# Reading a nanobody interface with TusB

A tyrosine on a helix of TusB, a sulfurtransferase complex subunit from Alkalimarinus, offers a binder both an aromatic ring to rest against and a hydroxyl for hydrogen bonding. Around it lie nonpolar side chains and several acidic ones.

Target sequence: MTTLHILNRSPKQPQPASQCARFYSNNDSVLLIEDAVYYATSATYQRLLNPFQLRKNQPTPTVYALVEDLEARGLASLIHSDIKPISYDQFVDLTVTHDKTSSWY

Starting nanobody: QVQLVQSGGGLVQAGGSLRLSCAASVRDSRILSMGWYRQAPGKQRELVADIWSNGKTNYADSGKGRFTISRDNAKNTVYLQMNRLKPEDTAVYYCHALVRGSRLELAWGQGTQVTVSS

Nothing here is measured in a laboratory: the structures and the effect of each swap are computed predictions. Residues are numbered sequentially along each chain, not by an antibody scheme.

The tyrosine is target Y88. In the starting nanobody it meets L32 of CDR1, W52 of CDR2, and L98, R100 and L104 of CDR3. Binder L106 and framework residues Y37, R45 and W108 cover the next turns of the helix, around target V92, T95 and V96. Each design is made from the template, meaning the best design so far, which at first is this starting nanobody.

## 1. L104E/L106H

How does L104E/L106H affect the favourability of binding?

Prediction: It goes down sharply. In the template's CDR3, L104 rests against target I33, Y88 and F91 and makes a backbone hydrogen bond to target E34, while L106 covers target V92 and T95. The variant cannot be placed reliably. A charge and a polar ring probably suit these largely nonpolar surfaces poorly, though their effects cannot be separated.

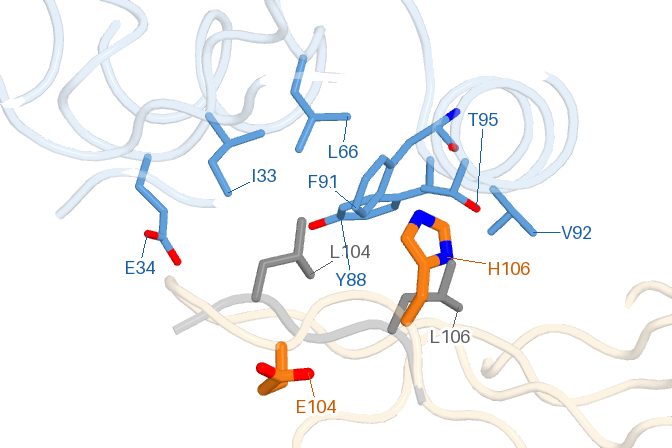
L104E/L106H laid onto the template's pose, with old side chains gray, new ones orange, and target residues including I33, Y88, F91 and V92 blue. Each close-up shows one of several predicted models, with close polar atoms joined by dashes; a bond that most other predictions lack is treated as absent in the text.

## 2. L104Y/L106F

Should L104Y/L106F go into affinity maturation?

Prediction: No; it seems to undermine binding severely. The same two leucines become aromatic, and no dependable binding arrangement emerges. Both rings offer nonpolar surface, so hydrophobicity alone appears insufficient. The space by target I33 and F91, or by V92 and T95, may fit a leucine better than a broad, rigid ring.

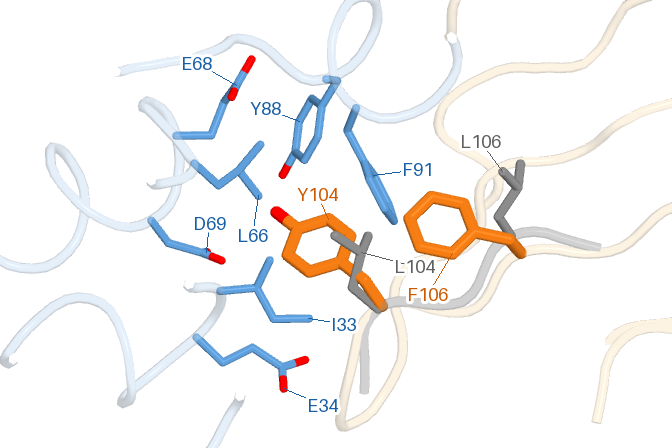
L104Y/L106F laid onto the template's pose, near target I33, E34, Y88 and F91.

## 3. L32Y/L106A

How does L32Y/L106A rate as a change to binding?

Prediction: Harmful, most likely. In CDR1, Y32 keeps the leucine's contact with target Y88 and adds a hydrogen bond to it. In CDR3, A106 still reaches target T95 but loses V92. Binder W52 and H96 pick up target V92, and H96 hydrogen-bonds to T95, while binder Y37 loses its contact with V92 and its bond to target D93. Shortening L106 plausibly costs more than the new contacts repay, but neither swap is tested alone.

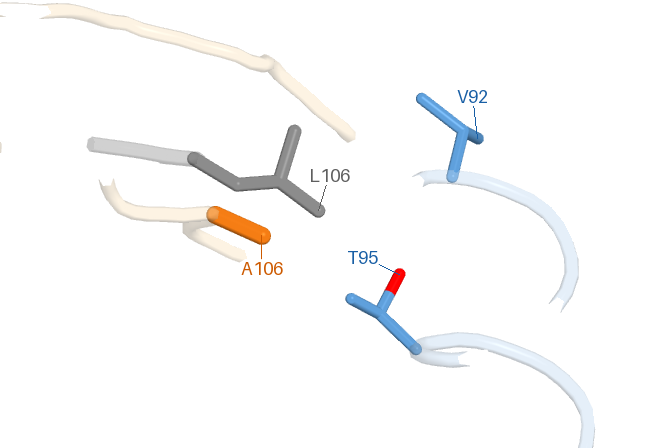
L106A beside target V92 and T95.

## 4. L32V/L104F

How does L32V/L104F stack up against the template on binding?

Prediction: Far behind it. Both original leucines touch target Y88, and L104 also meets target I33 and F91. Valine shortens the first side chain and phenylalanine enlarges the second, leaving the complex uncertain. As in design 2, a ring at binder position 104 may fit badly, although the valine could contribute.

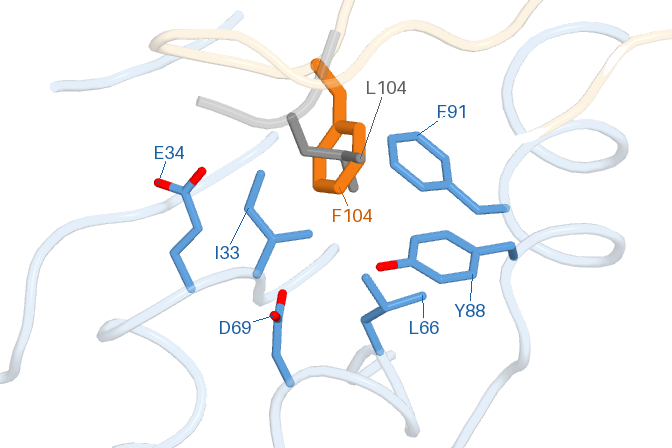
L104F among target I33, E34, Y88 and F91.

## 5. L32V/R100I

Is L32V/R100I a weaker or stronger partner for the target?

Prediction: Much weaker, it appears. The template's R100, in CDR3, forms salt bridges with target E34 and D69 and a hydrogen bond to Y88. Isoleucine can make none of these, and the variant has no convincing placement. Losing a positive charge beside two acids is a likely cause, but L32V also alters a contact with target Y88.

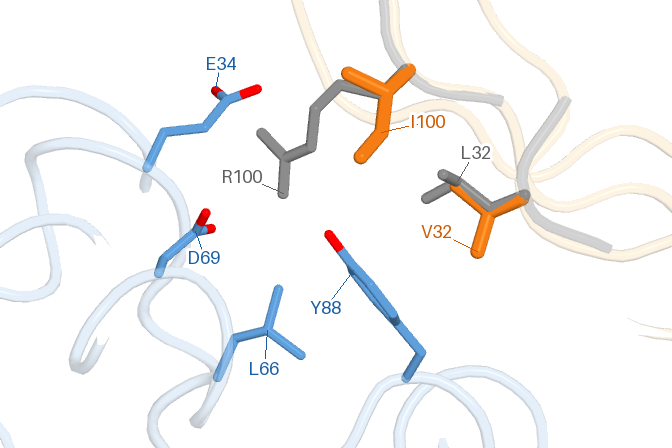
L32V/R100I laid onto the template's pose, near target E34, D69 and Y88.

## 6. W52G/L106F

Is W52G/L106F an upgrade, a downgrade or a lateral move?

Prediction: A downgrade. In the template's CDR2, W52 lies against target Y88 and D89. Glycine removes that side chain and loosens the backbone, while F106 adds bulk where leucine meets target V92 and T95. The resulting geometry is too uncertain to show which matters more.

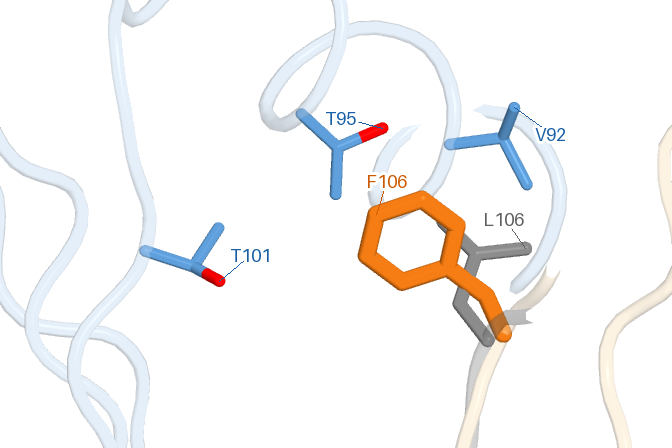
L106F beside target V92, T95 and T101.

## 7. L98F/R103L

What happens to the favourability of binding with L98F/R103L?

Prediction: It falls steeply. In the template's CDR3, L98 sits against target Y88 and F91, whereas R103 only grazes target N8, E34 and Y105. The variant's contacts cannot be read with confidence. A phenylalanine may crowd the target's two rings, though losing the arginine's charge could matter too.

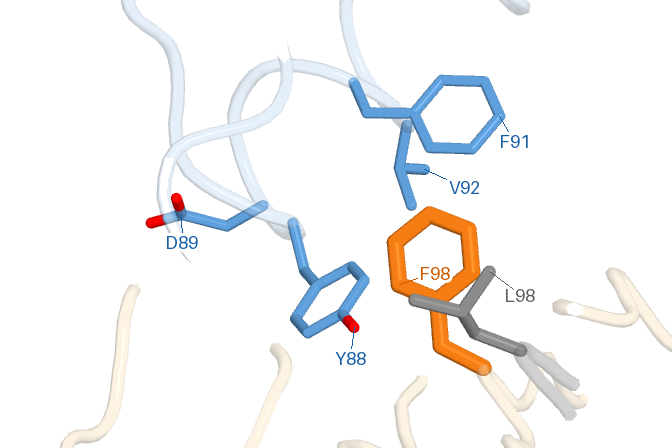
L98F among target Y88, D89, F91 and V92.

## 8. W52Y/S102R

Does W52Y/S102R belong in affinity maturation?

Prediction: Optional; binding seems about the same, and the template stays. Like tryptophan, binder Y52 contacts target Y88 and D89, and it adds a hydrogen bond to the D89 backbone. In CDR3, R102 merely brushes target E34, as serine does. Binder H96 gains contact with target V92, but binder Y37 loses its bond to target D93, and binder R100 and L104 let go of target Y88. The gains and losses may roughly cancel.

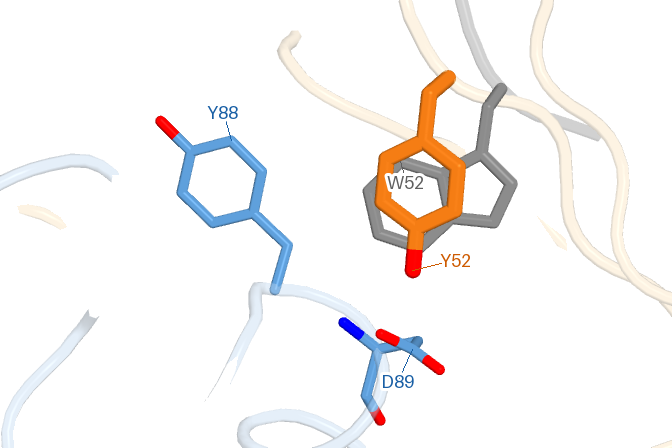
W52Y beside target Y88 and D89.

## 9. L98R/R100Y

How should the effect of L98R/R100Y on binding be rated?

Prediction: Very harmful, most likely. Binder position 98 now carries a charge where leucine meets the rings of target Y88 and F91, while position 100 loses the charge that pairs with target E34 and D69. No reliable complex emerges. Either mismatch could be responsible, and an arginine two positions away seems no substitute for R100.

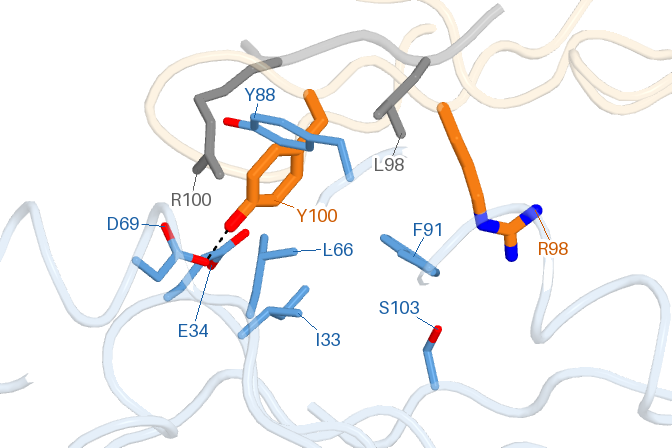
L98R/R100Y among target E34, D69, Y88 and F91.

## 10. W52P

Where does W52P stand against the template on binding?

Prediction: Ahead of it, so it becomes the template. Proline gives up the tryptophan's contacts with target Y88 and D89 and makes no lasting ones of its own. The shifts at binder H96, Y37, R100 and L104 match those of design 8, which comes out level, so the contacts do not explain the gain. Proline may hold CDR2 in a useful shape. This single swap does suggest that the large ring is dispensable.

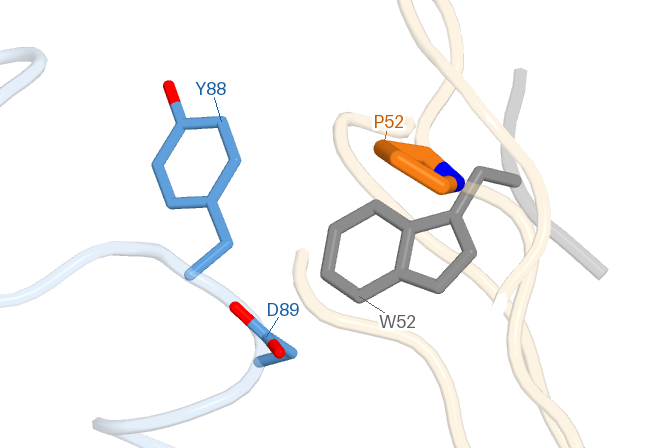
W52P with target Y88 and D89.

## 11. L32W/S102T

Does L32W/S102T make a weaker or stronger partner?

Prediction: Far weaker, it appears. Binder W32 keeps the leucine's contact with target Y88 and also reaches E68. Binder T102 skims target E34 as serine does, and binder L104 regains target Y88. These added contacts do not account for the loss. A bulky indole beside an acidic residue may be unfavourable, but the threonine cannot be ruled out.

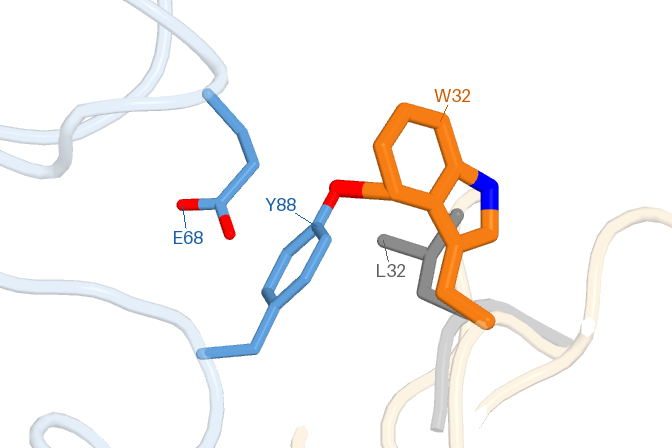
L32W beside target E68 and Y88.

## 12. R100W/R103K

Should R100W/R103K count as an upgrade, a downgrade or neither?

Prediction: A large downgrade. In this template, R100 forms salt bridges with target E34 and D69, and R103 both rests on and hydrogen-bonds to target Y105. The variant finds no well-defined position. Lysine keeps a positive charge whereas tryptophan trades one for bulk, so R100W is the likelier cause on chemical grounds.

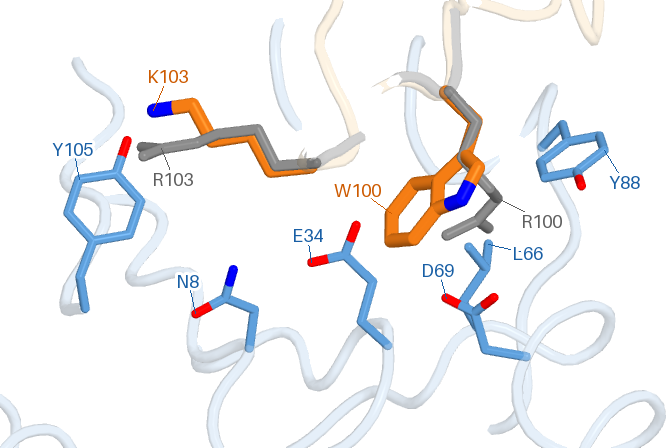
R100W/R103K laid onto the template's pose, near target E34, D69, Y88 and Y105.

## 13. L32D/L98I

How is the favourability of binding affected by L32D/L98I?

Prediction: It goes up, and both swaps join W52P in the template. Binder D32 still touches target Y88 and adds a hydrogen bond that leucine cannot make. Binder I98 contacts target Y88 and V92 where leucine contacts Y88 and F91.

Elsewhere, binder S33 meets target Y88, binder L104 settles against target E34, and binder R100 recovers its bond to Y88 while losing its salt bridge to E34. Better polar partners around the target's tyrosine may explain the gain, though this design cannot divide the credit.

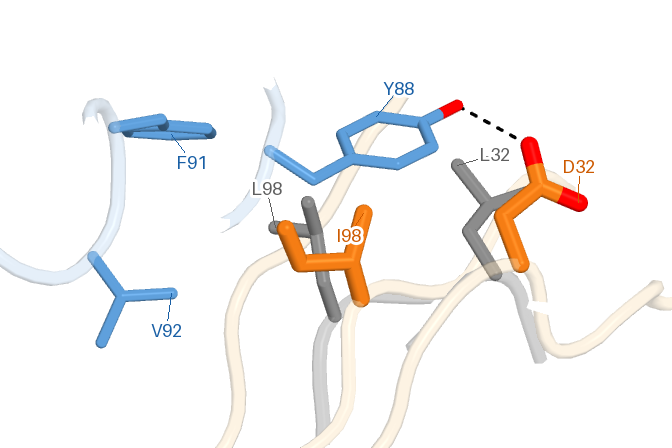
L32D/L98I beside target Y88, F91 and V92.

## 14. I31V/S33L

Should affinity maturation include I31V/S33L?

Prediction: Yes; it seems to boost binding, and both CDR1 swaps enter the template. Binder position 31 has no persistent target contact before or after. Binder L33 touches target Y88 as serine does, and binder Y37 loses a hydrogen bond to the backbone of target D93. Leucine may cover the tyrosine ring more fully, but no new contact confirms this, and V31 could act through loop shape.

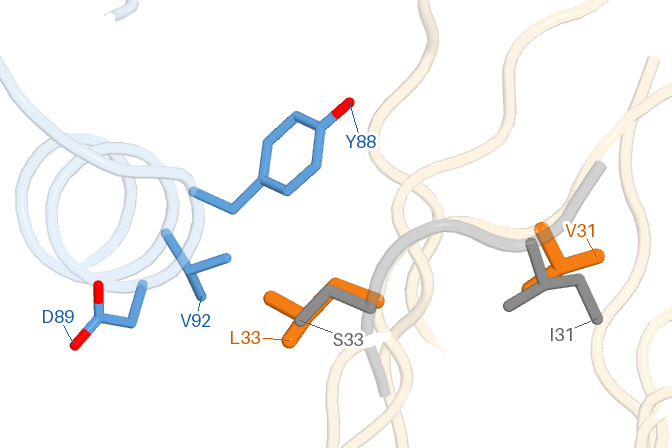
I31V/S33L with target Y88, D89 and V92.

## 15. D28F/D32L

What rating does D28F/D32L earn for binding?

Prediction: Strongly harmful, most likely. In CDR1, neither D28 nor F28 stays in contact with the target. Returning position 32 to leucine keeps the contact with target Y88 but removes the hydrogen bond, and binder R100 loses its own bond to Y88. Together with design 13, this points to a useful role for D32, although F28 might disturb the loop independently.

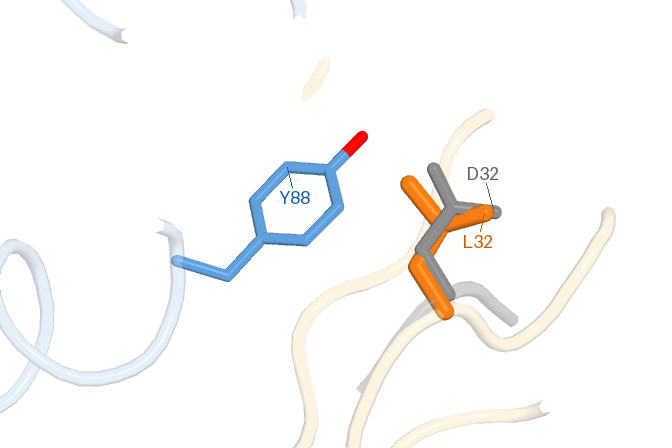
D32L beside target Y88.

## 16. L104Y/L106F

How does L104Y/L106F compare on binding with the current template?

Prediction: Far behind it. Binder L104 now lies against target I33, E34 and F91, with its backbone bond to E34, while binder L106 covers target F91, V92 and T95. As in design 2, the aromatic pair leaves no trustworthy arrangement. The swaps adopted since then apparently do not make room for it.

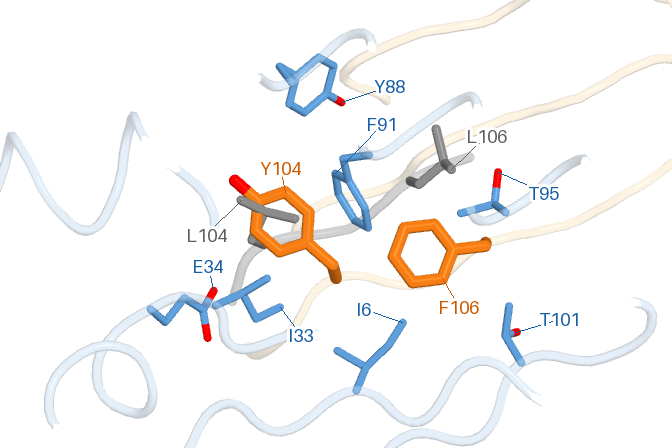
L104Y/L106F among target I33, E34, F91 and T95.

## 17. L33Q/I98L

Is L33Q/I98L a weaker or stronger partner than the template?

Prediction: Apparently neither, so the template is kept. Binder Q33 retains the leucine's contact with target Y88 and adds a hydrogen bond to D89. At binder position 98, both isoleucine and leucine now meet target Y88, F91 and V92. Unless the two effects cancel, position 33 accepts a polar chain long enough to cover the ring, and position 98 accepts either isomer.

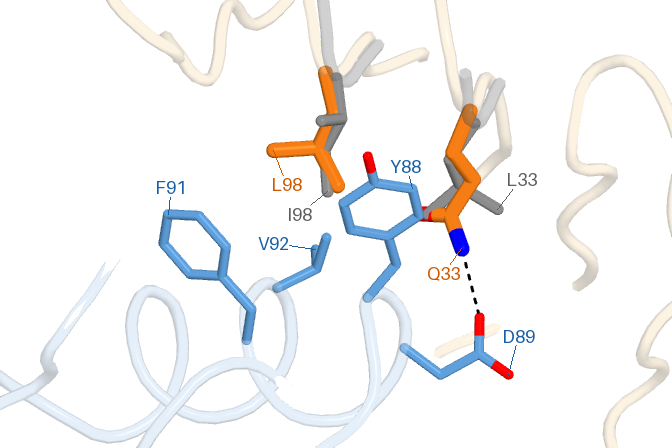
L33Q/I98L beside target Y88, D89, F91 and V92.

## 18. D50S/R100N

Is D50S/R100N a step up, down or sideways from the template?

Prediction: A step down. In CDR2, serine replaces an aspartate that sits close to the like charge of target D89, and it hydrogen-bonds to that residue. Binder N100, however, holds no steady contact, giving up arginine's salt bridge to target D69 and its bond to Y88. That loss probably outweighs any relief from D50S, whose effect alone is unknown.

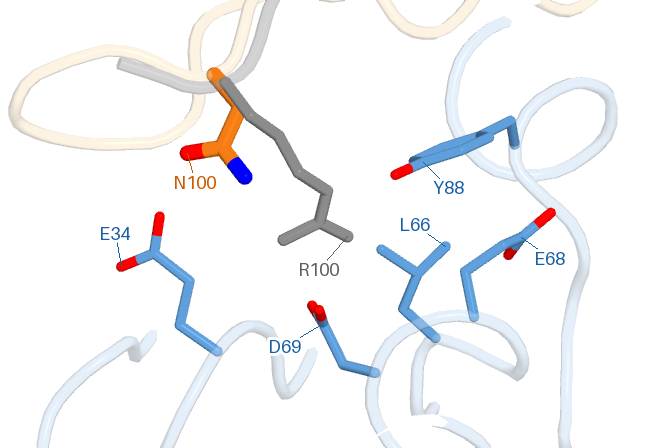
R100N with target E34, E68, D69 and Y88.

## 19. R100S/L106F

What does R100S/L106F do to the favourability of binding?

Prediction: It lowers it greatly. Serine lacks the reach and charge that link binder R100 to target D69 and Y88. Phenylalanine may again be too bulky where binder L106 meets target F91, V92 and T95. The variant's placement is unresolved, and either swap could be responsible.

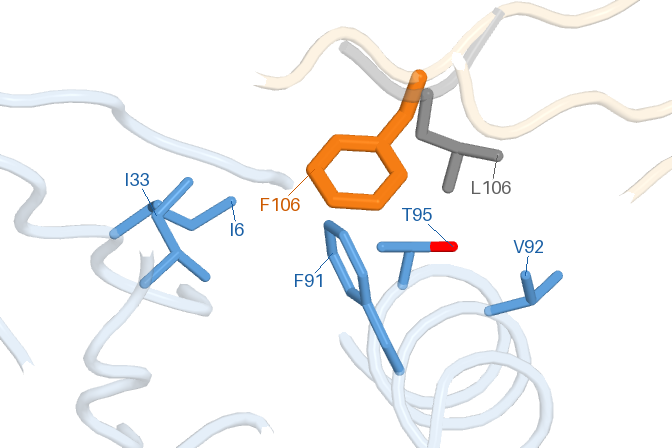
L106F laid onto the template's pose, near target F91, V92 and T95.

## What this target wants from a binder

The best design overall is design 14, which carries I31V/L32D/S33L/W52P/L98I. It has a confidently modelled interface and is predicted to bind far better than the starting nanobody.

Final sequence: QVQLVQSGGGLVQAGGSLRLSCAASVRDSRVDLMGWYRQAPGKQRELVADIPSNGKTNYADSGKGRFTISRDNAKNTVYLQMNRLKPEDTAVYYCHAIVRGSRLELAWGQGTQVTVSS

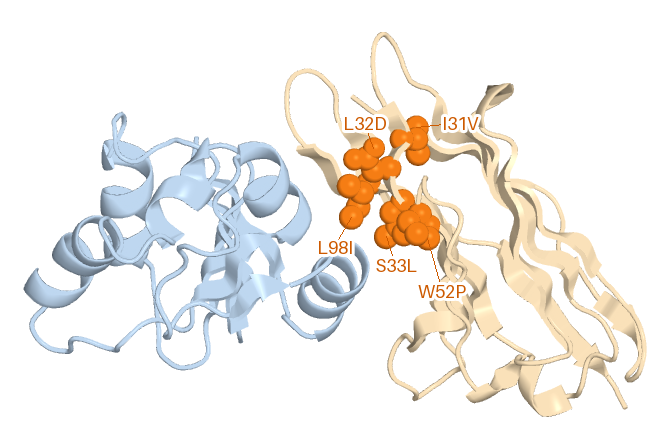
The whole final complex, with the target pale blue, the binder pale orange and the side chains that differ from the start as orange spheres.

Around target Y88, the predictions favour hydrogen-bond partners together with medium-sized packing groups. On the binder, that means aspartate at 32, leucine or perhaps glutamine at 33, and isoleucine or leucine at 98. They also favour arginine at binder position 100, which reaches both target D69 and Y88. Every design replacing it falls behind, although each carries a second swap.

Over target I33, F91, V92 and T95, the predictions favour keeping binder L104 and L106. Binder Y37, R45, H96 and W108 complete the cover of target V92 and V96, and binder R103 rests on target Y105. At binder position 52, proline is preferred to tryptophan despite making no steady contact.

The predictions argue against aromatic rings at binder positions 98, 104 and 106, charges at 98 or 104, tryptophan at 32, and shrinking L106. These cautions all come from paired swaps, so they are inferences. Together they favour compact aliphatic side chains on the target's nonpolar surface, with polar groups placed to meet its tyrosine and the nearby acids.